# Substitutions in a minibinder against a type-4 uracil-DNA glycosylase

The target is a type-4 uracil-DNA glycosylase from Nitrososphaerota, a repair enzyme that removes uracil from DNA. The site is largely helical, with lysines and arginines surrounding a few hydrophobic side chains.

Target sequence: MRNKGYNNLTQLKNDIQKCKKCELYKSRKKAVPGNGPKNANVILIGEAPGAEEDTKGKPFCGRGGKLLDKVLINNNLFRKKIYVTNIVKCRPPNNRKPKKEEIQSCSEYLQNEIRLINPELITLLGRTAVENIHKKLPISKNHGKISYNSKRKFLITYHPAAILRNPKLSKTFSNDLKKIKSYIGSNKKK

Starting binder, 87 residues: MKEITITSNGETLILKSPFNIYPLDDDGTNQLVHIKISDLSKEELAFLKKQAKENEKQLYKKSNVFIIVYDDDDSSPPPEVMVFIKR

Predicted structure:
Amino acid sequence: MRNKGYNNLTQLKNDIQKCKKCELYKSRKKAVPGNGPKNANVILIGEAPGAEEDTKGKPFCGRGGKLLDKVLINNNLFRKKIYVTNIVKCRPPNNRKPKKEEIQSCSEYLQNEIRLINPELITLLGRTAVENIHKKLPISKNHGKISYNSKRKFLITYHPAAILRNPKLSKTFSNDLKKIKSYIGSNKKK
Amino acid sequence: MKEITITSNGETLILKSPFNIYPLDDDGTNQLVHIKISDLSKEELAFLKKQAKENEKQLYKKSNVFIIVYDDDDSSPPPEVMVFIKR
């Protein structure tokens, strides 16, 4: 067995914050661990930290994150009940897409986030998340559908950055995100 | 001539510069108004920036209007304003 699992999210976040496993640490200001409740029923997975996230060390706090938050709030969904994270935990230079080797080097952290949280639904935001976590599916034809593998349920939608580039997708994005409500609502208070 | 009234924190802007409106739900209760910063006057942009800073302080406060201004040199998308409106 090649891996050593993490016992909790605190241990995992500490390792992410000091990680040097790929070249992205050389240009980042801060590593950006996922954020949210450890018992979340829903995880949202994006692509990579942007400039604001890199500065603050918090996921989805820039322009795309603010759009995401407002769309969630408008659907009576609240980020505090959701775990949000990215495929890579460090900002690529100039916001380029993360390279395959960077994704591979960082993948252990995401695998452990999913294992430790054990969500009922994984929501994949954008092509990078979909292709690396589920399978290569066109978002325009597969958004808003619940799909499965042997272990997990998936919801696929656009990345908030795509909405910023094409606001015509706003209703589609909002309707897709509305579908996570039944998974949060089914999570009984303990 | 198309215009939209934006009222935020008791202050009002009548926006006459070009804009697009996109629904965020099926019944049109929630809408997104998208504005290119290059289309705004200095006075309009100043109003929207002031209100956006106030919105950030009160993100969790329920209001009918929420404004986000991005005027940095991000290469994609171009500088823009997004106004979220609940009817």

At the outset, the binder's sheet lies across two stretches of the target, Arg63 to Asn74 and Leu164 to Asn175. Each design modifies the best design so far and is compared with it. All structures and outcomes here are computed predictions, untested by experiment.

## Design 1: Tyr22Ala/Phe84Ile

With Tyr22Ala/Phe84Ile on the binder, predicted binding falls sharply. Both positions lie in strands: Tyr22 rests against the target's Pro167 and Lys168, and Phe84 against its Leu67 and Lys70. Without these rings, the binder cannot be placed reliably. Lost packing is a plausible cause, though neither substitution can be singled out.

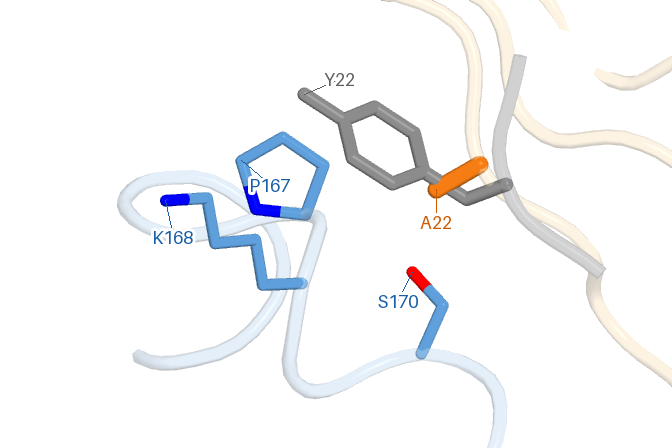
Tyr22Ala, with the old side chain gray, the new one orange, and target Pro167, Lys168 and Ser170 blue. Here and below, any dashes link polar atoms that lie close in one sampled model; some don't hold up in repeat predictions, and the text doesn't count them.

## Design 2: Tyr70Gln

Let's talk about Tyr70Gln, which hardly changes predicted binding. In the binder's fifth strand, glutamine lies against target Arg63 as tyrosine does, suggesting that this contact needs no ring. The starting design stays.

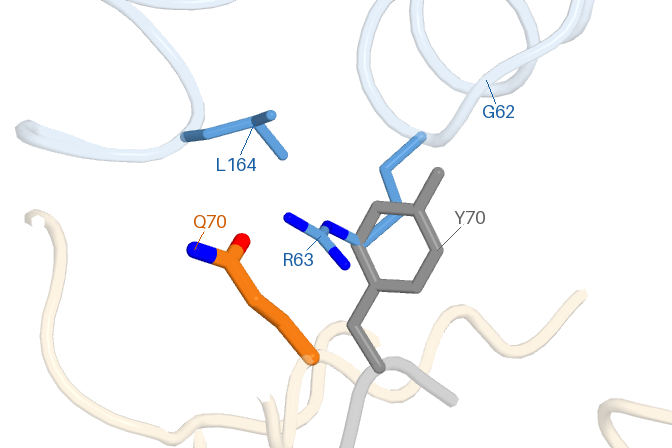
Tyr70Gln beside target Gly62, Arg63 and Leu164.

## Design 3: Asn64Asp/Pro77Ala

Following Asn64Asp/Pro77Ala, the complex is predicted to be more stable, and both loop substitutions are carried forward. Binder residue 64 has no persistent target contact before or after. Ala77 gives up proline's packing against target Leu164 and Arg165, while binder Leu59 gains contact with target Lys66. Extra negative charge may suit this basic site, or alanine may let the loop relax, but the pair's effects cannot be separated.

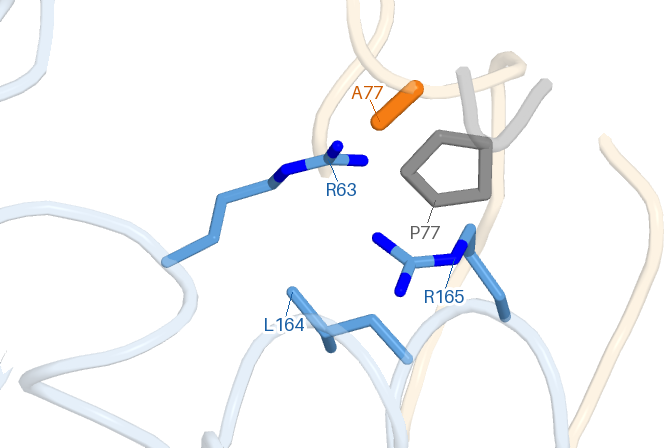
Pro77Ala with target Arg63, Leu164 and Arg165.

## Design 4: Tyr70Asp

The Tyr70Asp variant has a predicted affinity similar to that of the best design so far. Aspartate still leans on target Arg63, without forming a salt bridge, and binder Ile68 picks up target Arg63 and Leu67. These additions bring no clear benefit, so tyrosine stays.

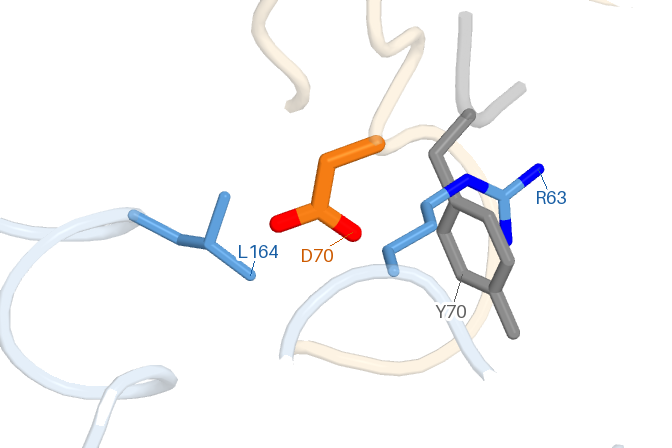
Tyr70Asp with target Arg63 and Leu164.

## Design 5: Leu24Pro

If the binder undergoes Leu24Pro, the complex is expected to form less readily. The loop leucine sits against target Ser170 and hydrogen-bonds through its backbone to target Ser174; proline only grazes target Lys171. Binder Asp25 now reaches target Ser174 and Lys178, while binder Leu59 leaves target Lys66. Proline restricts the backbone and lacks an amide hydrogen, either of which could unsettle this loop.

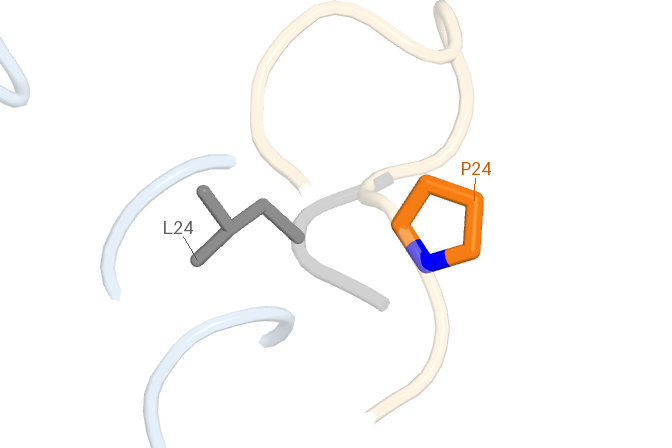
Leu24Pro, with the old binder superimposed on the new pose.

## Design 6: Phe66Gln/Tyr70Glu

With Phe66Gln/Tyr70Glu in the binder's fifth strand, predicted binding goes down. Gln66 still touches target Lys70, and Glu70 adds a salt bridge to its packing against target Arg63. Since binder position 70 has tolerated other polar residues, losing the phenylalanine is the likelier cause, although this pair cannot establish it.

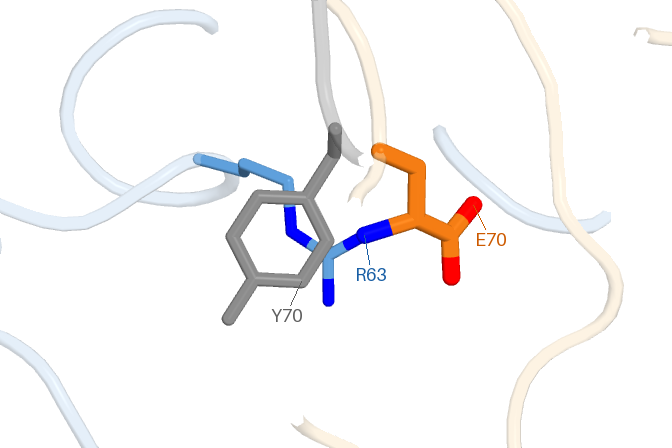
Tyr70Glu beside target Arg63.

## Design 7: Glu80Tyr

Consider Glu80Tyr, which leaves predicted binding about the same. In the binder's sixth strand, glutamate only brushes target Leu164, whereas tyrosine rests on it and hydrogen-bonds to its backbone. Other contacts appear with target Arg63, Lys70 and Arg79, but binder Leu59 loses target Lys66. The changes may offset one another, and the substitution is dropped.

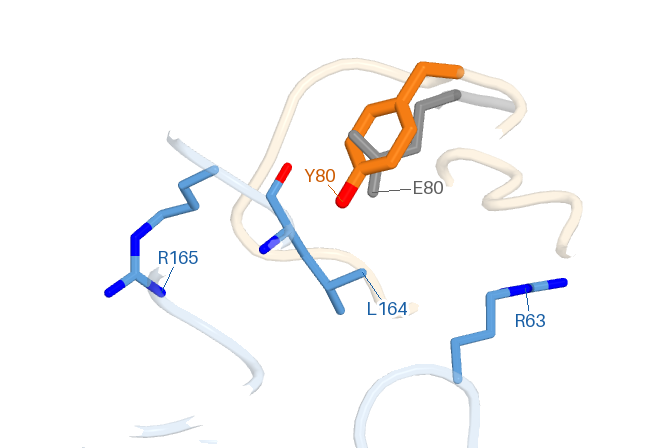
Glu80Tyr with target Arg63, Leu164 and Arg165.

## Design 8: Ile68Met

Following Ile68Met, the modelled complex is more stable, making this the best design so far. Both side chains reach from the fifth strand to target Lys66, and binder Tyr60 now also meets target Asp69. Methionine is longer, unbranched and more flexible, so it may fit the target helix better and let the nearby binder loop settle.

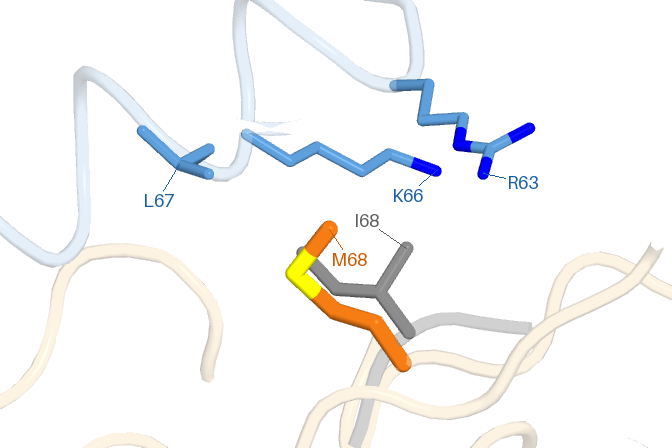
Ile68Met with target Arg63, Lys66 and Leu67.

## Design 9: Phe66Glu

The Phe66Glu variant has far lower predicted affinity. Glutamate keeps contact with target Lys70 and even forms a salt bridge with it. However, binder Lys61 loses its backbone hydrogen bond to that lysine, and binder Asp26 stops packing against target Lys171. A lysine offers a long hydrocarbon stem as well as a charge, and covering it with a ring probably matters more here than pairing with its tip.

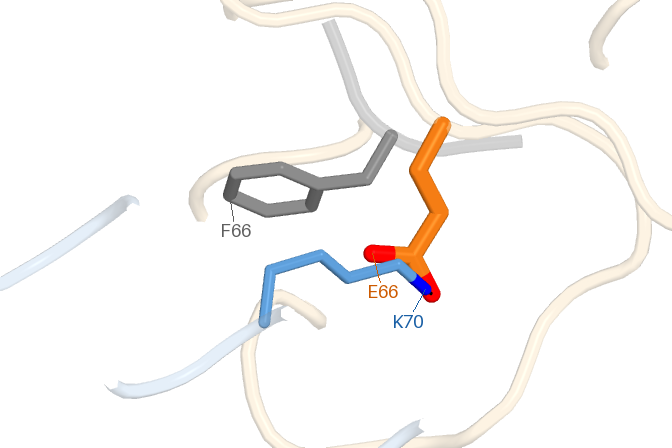
Phe66Glu beside target Lys70.

## Design 10: Asp25Trp

If the binder takes on Asp25Trp, the complex is expected to form much less readily. The loop aspartate scarcely reaches target Lys171, while tryptophan lies against target Asn74 and Asn75 and hydrogen-bonds to the latter. These contacts do not explain the drop. Added bulk or lost negative charge near a basic surface might.

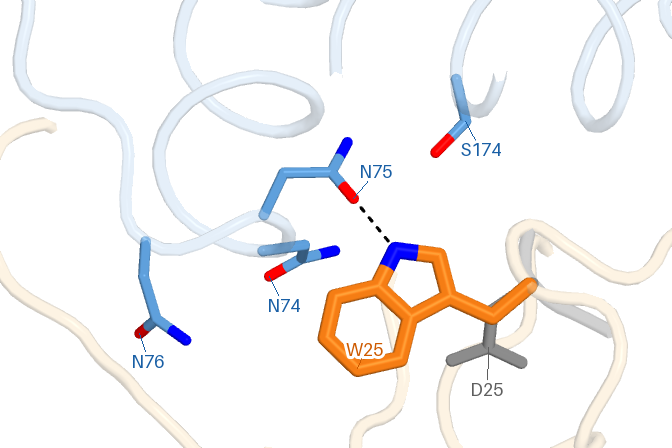
Asp25Trp with target Asn74, Asn75, Asn76 and Ser174.

## Design 11: Lys62Leu

Lys62Leu on the binder lowers predicted binding. This loop lysine lies along target Ile73 and hydrogen-bonds to target Asn76. Leucine holds neither contact, and the backbone bond from binder Lys61 to target Lys70 also disappears. The position seems to use both lysine's reach and its polar end.

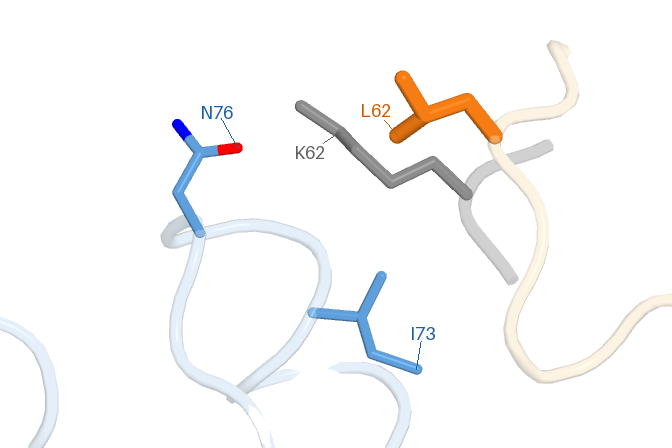
Lys62Leu with target Ile73 and Asn76.

## Design 12: Phe66Gln

Now take Phe66Gln alone, which badly hurts predicted binding. Glutamine stays against target Lys70 and adds a hydrogen bond to it, but binder Asp26, Leu59 and Lys61 lose contacts. With a neutral replacement faring poorly too, the missing ring is a better explanation than charge. The penalty is larger than in design 6, where both the background and binder residue 70 differ.

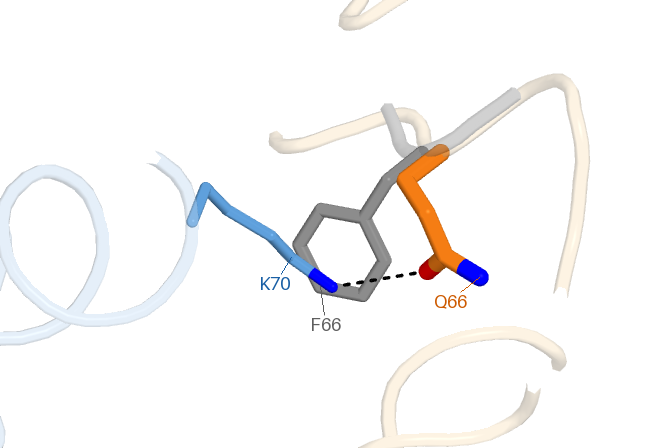
Phe66Gln beside target Lys70.

## Design 13: Glu80Gln

Following Glu80Gln, the complex is predicted to be more stable, and the substitution is kept. In this background, glutamate forms a salt bridge with target Arg63; glutamine instead hydrogen-bonds to the backbone of target Leu164. Binder Leu59 and Tyr60 gain interactions with target Asp69, and binder Ser63 with target Lys70, while binder Pro23, Asp26 and Lys61 give some up.

Tyrosine at this position also removes the charge and bonds to that backbone, yet brings no gain in design 7. The benefit may therefore depend on glutamine's smaller size, the surrounding adjustments or the presence of binder Met68.

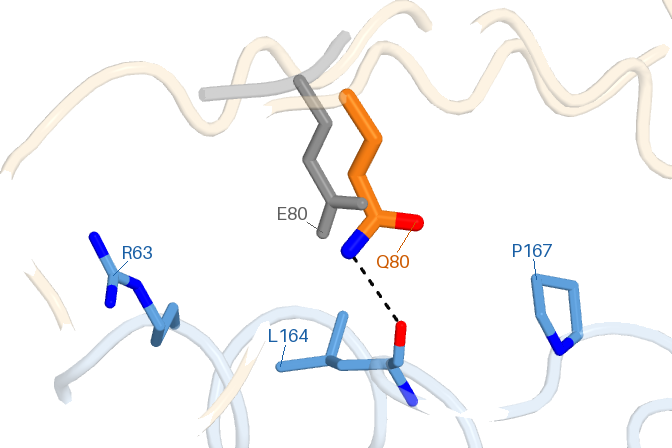
Glu80Gln with target Arg63, Leu164 and Pro167.

## Design 14: Tyr60Leu/Ser76Asp

For the Tyr60Leu/Ser76Asp variant, predicted affinity is similar to that of the best design so far. Leu60 keeps tyrosine's packing against target Asp69 but loses the hydrogen bond. Asp76 turns a glancing contact with target Arg165 into a salt bridge, and binder Lys61 regains its backbone bond to target Lys70. The two loop substitutions may cancel or each do little, and neither is retained.

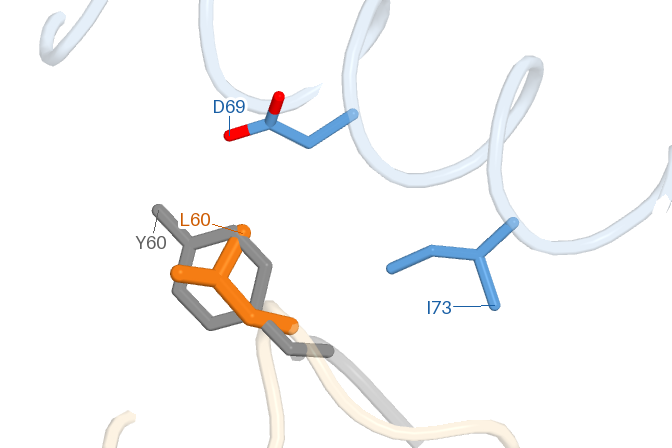
Tyr60Leu with target Asp69 and Ile73.

## Design 15: Tyr70Gln

If the binder now undergoes Tyr70Gln, the complex is expected to form about as readily. Here tyrosine touches target Arg63 and Leu164 and hydrogen-bonds to the arginine's backbone. Glutamine keeps only the packing against that arginine, with mixed gains and losses nearby. Tyrosine stays, although its extra contacts appear dispensable.

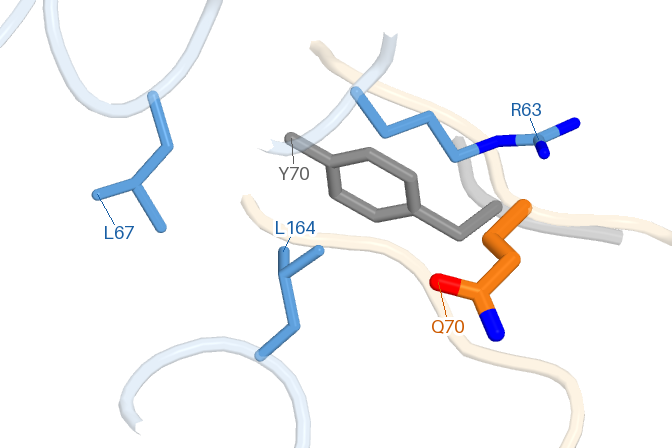
Tyr70Gln with target Arg63, Leu67 and Leu164.

## Design 16: Ser76Gly

Let's look at Ser76Gly, which makes little difference to predicted binding. Serine skims target Arg63 and Arg165, and glycine only the latter, while binder Asp74 gains a hydrogen bond to target Asn95. This loop side chain seems to contribute little, and the substitution is not kept.

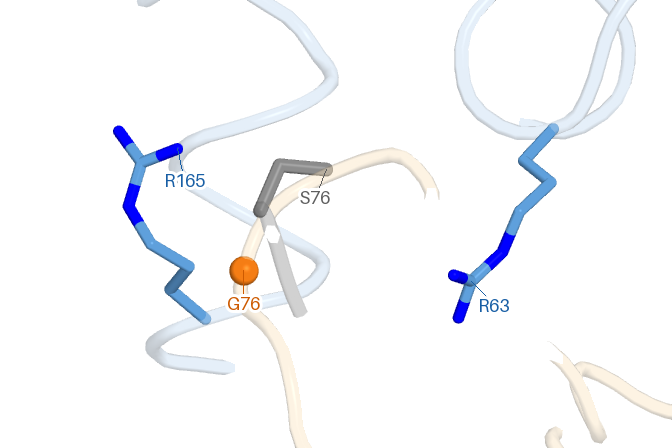
Ser76Gly with target Arg63 and Arg165.

## What this target wants from a binder

The overall best is design 13, carrying Asn64Asp/Ile68Met/Pro77Ala/Glu80Gln. It is predicted to bind far better than the start, with a confidently modelled interface.

Final sequence: MKEITITSNGETLILKSPFNIYPLDDDGTNQLVHIKISDLSKEELAFLKKQAKENEKQLYKKSDVFIMVYDDDDSSAPPQVMVFIKR

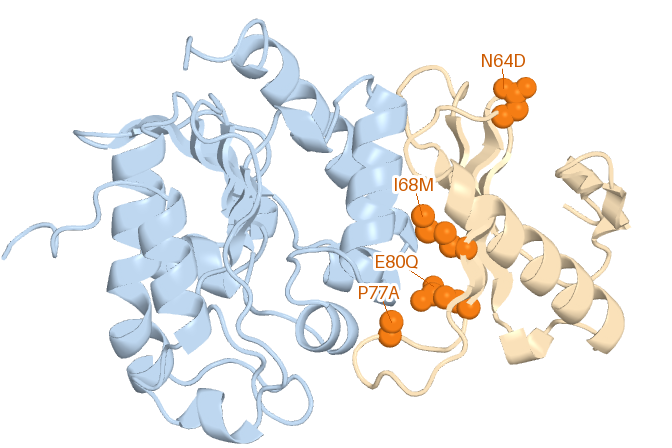
The final complex, with the target pale blue, the binder pale orange and the side chains that differ from the start as orange spheres.

The predictions favor hydrophobic cover over the target's Lys66, Leu67 and Lys70, supplied by binder Phe66 and a flexible Met68, alongside Met82 and Phe84. On the other side, binder Tyr22 covers target Pro167 and Lys168. The binder's Tyr22 and Phe84 rings are both worth keeping, although they are only tested together.

Around that core, the models prefer binder Leu24 with its backbone bond to target Ser174, a long, polar-tipped Lys62, and a neutral Gln80 reaching the backbone of target Leu164. Binder Asp64 and Ala77 are favored as a pair, while positions 70 and 76 appear tolerant.

They disfavor glutamate or glutamine at binder position 66, proline at 24, tryptophan at 25 and leucine at 62. Basic as this site is, none of the designs that add a salt bridge improves predicted binding, so packing against its lysines should be preserved before any attempt to pair their charges.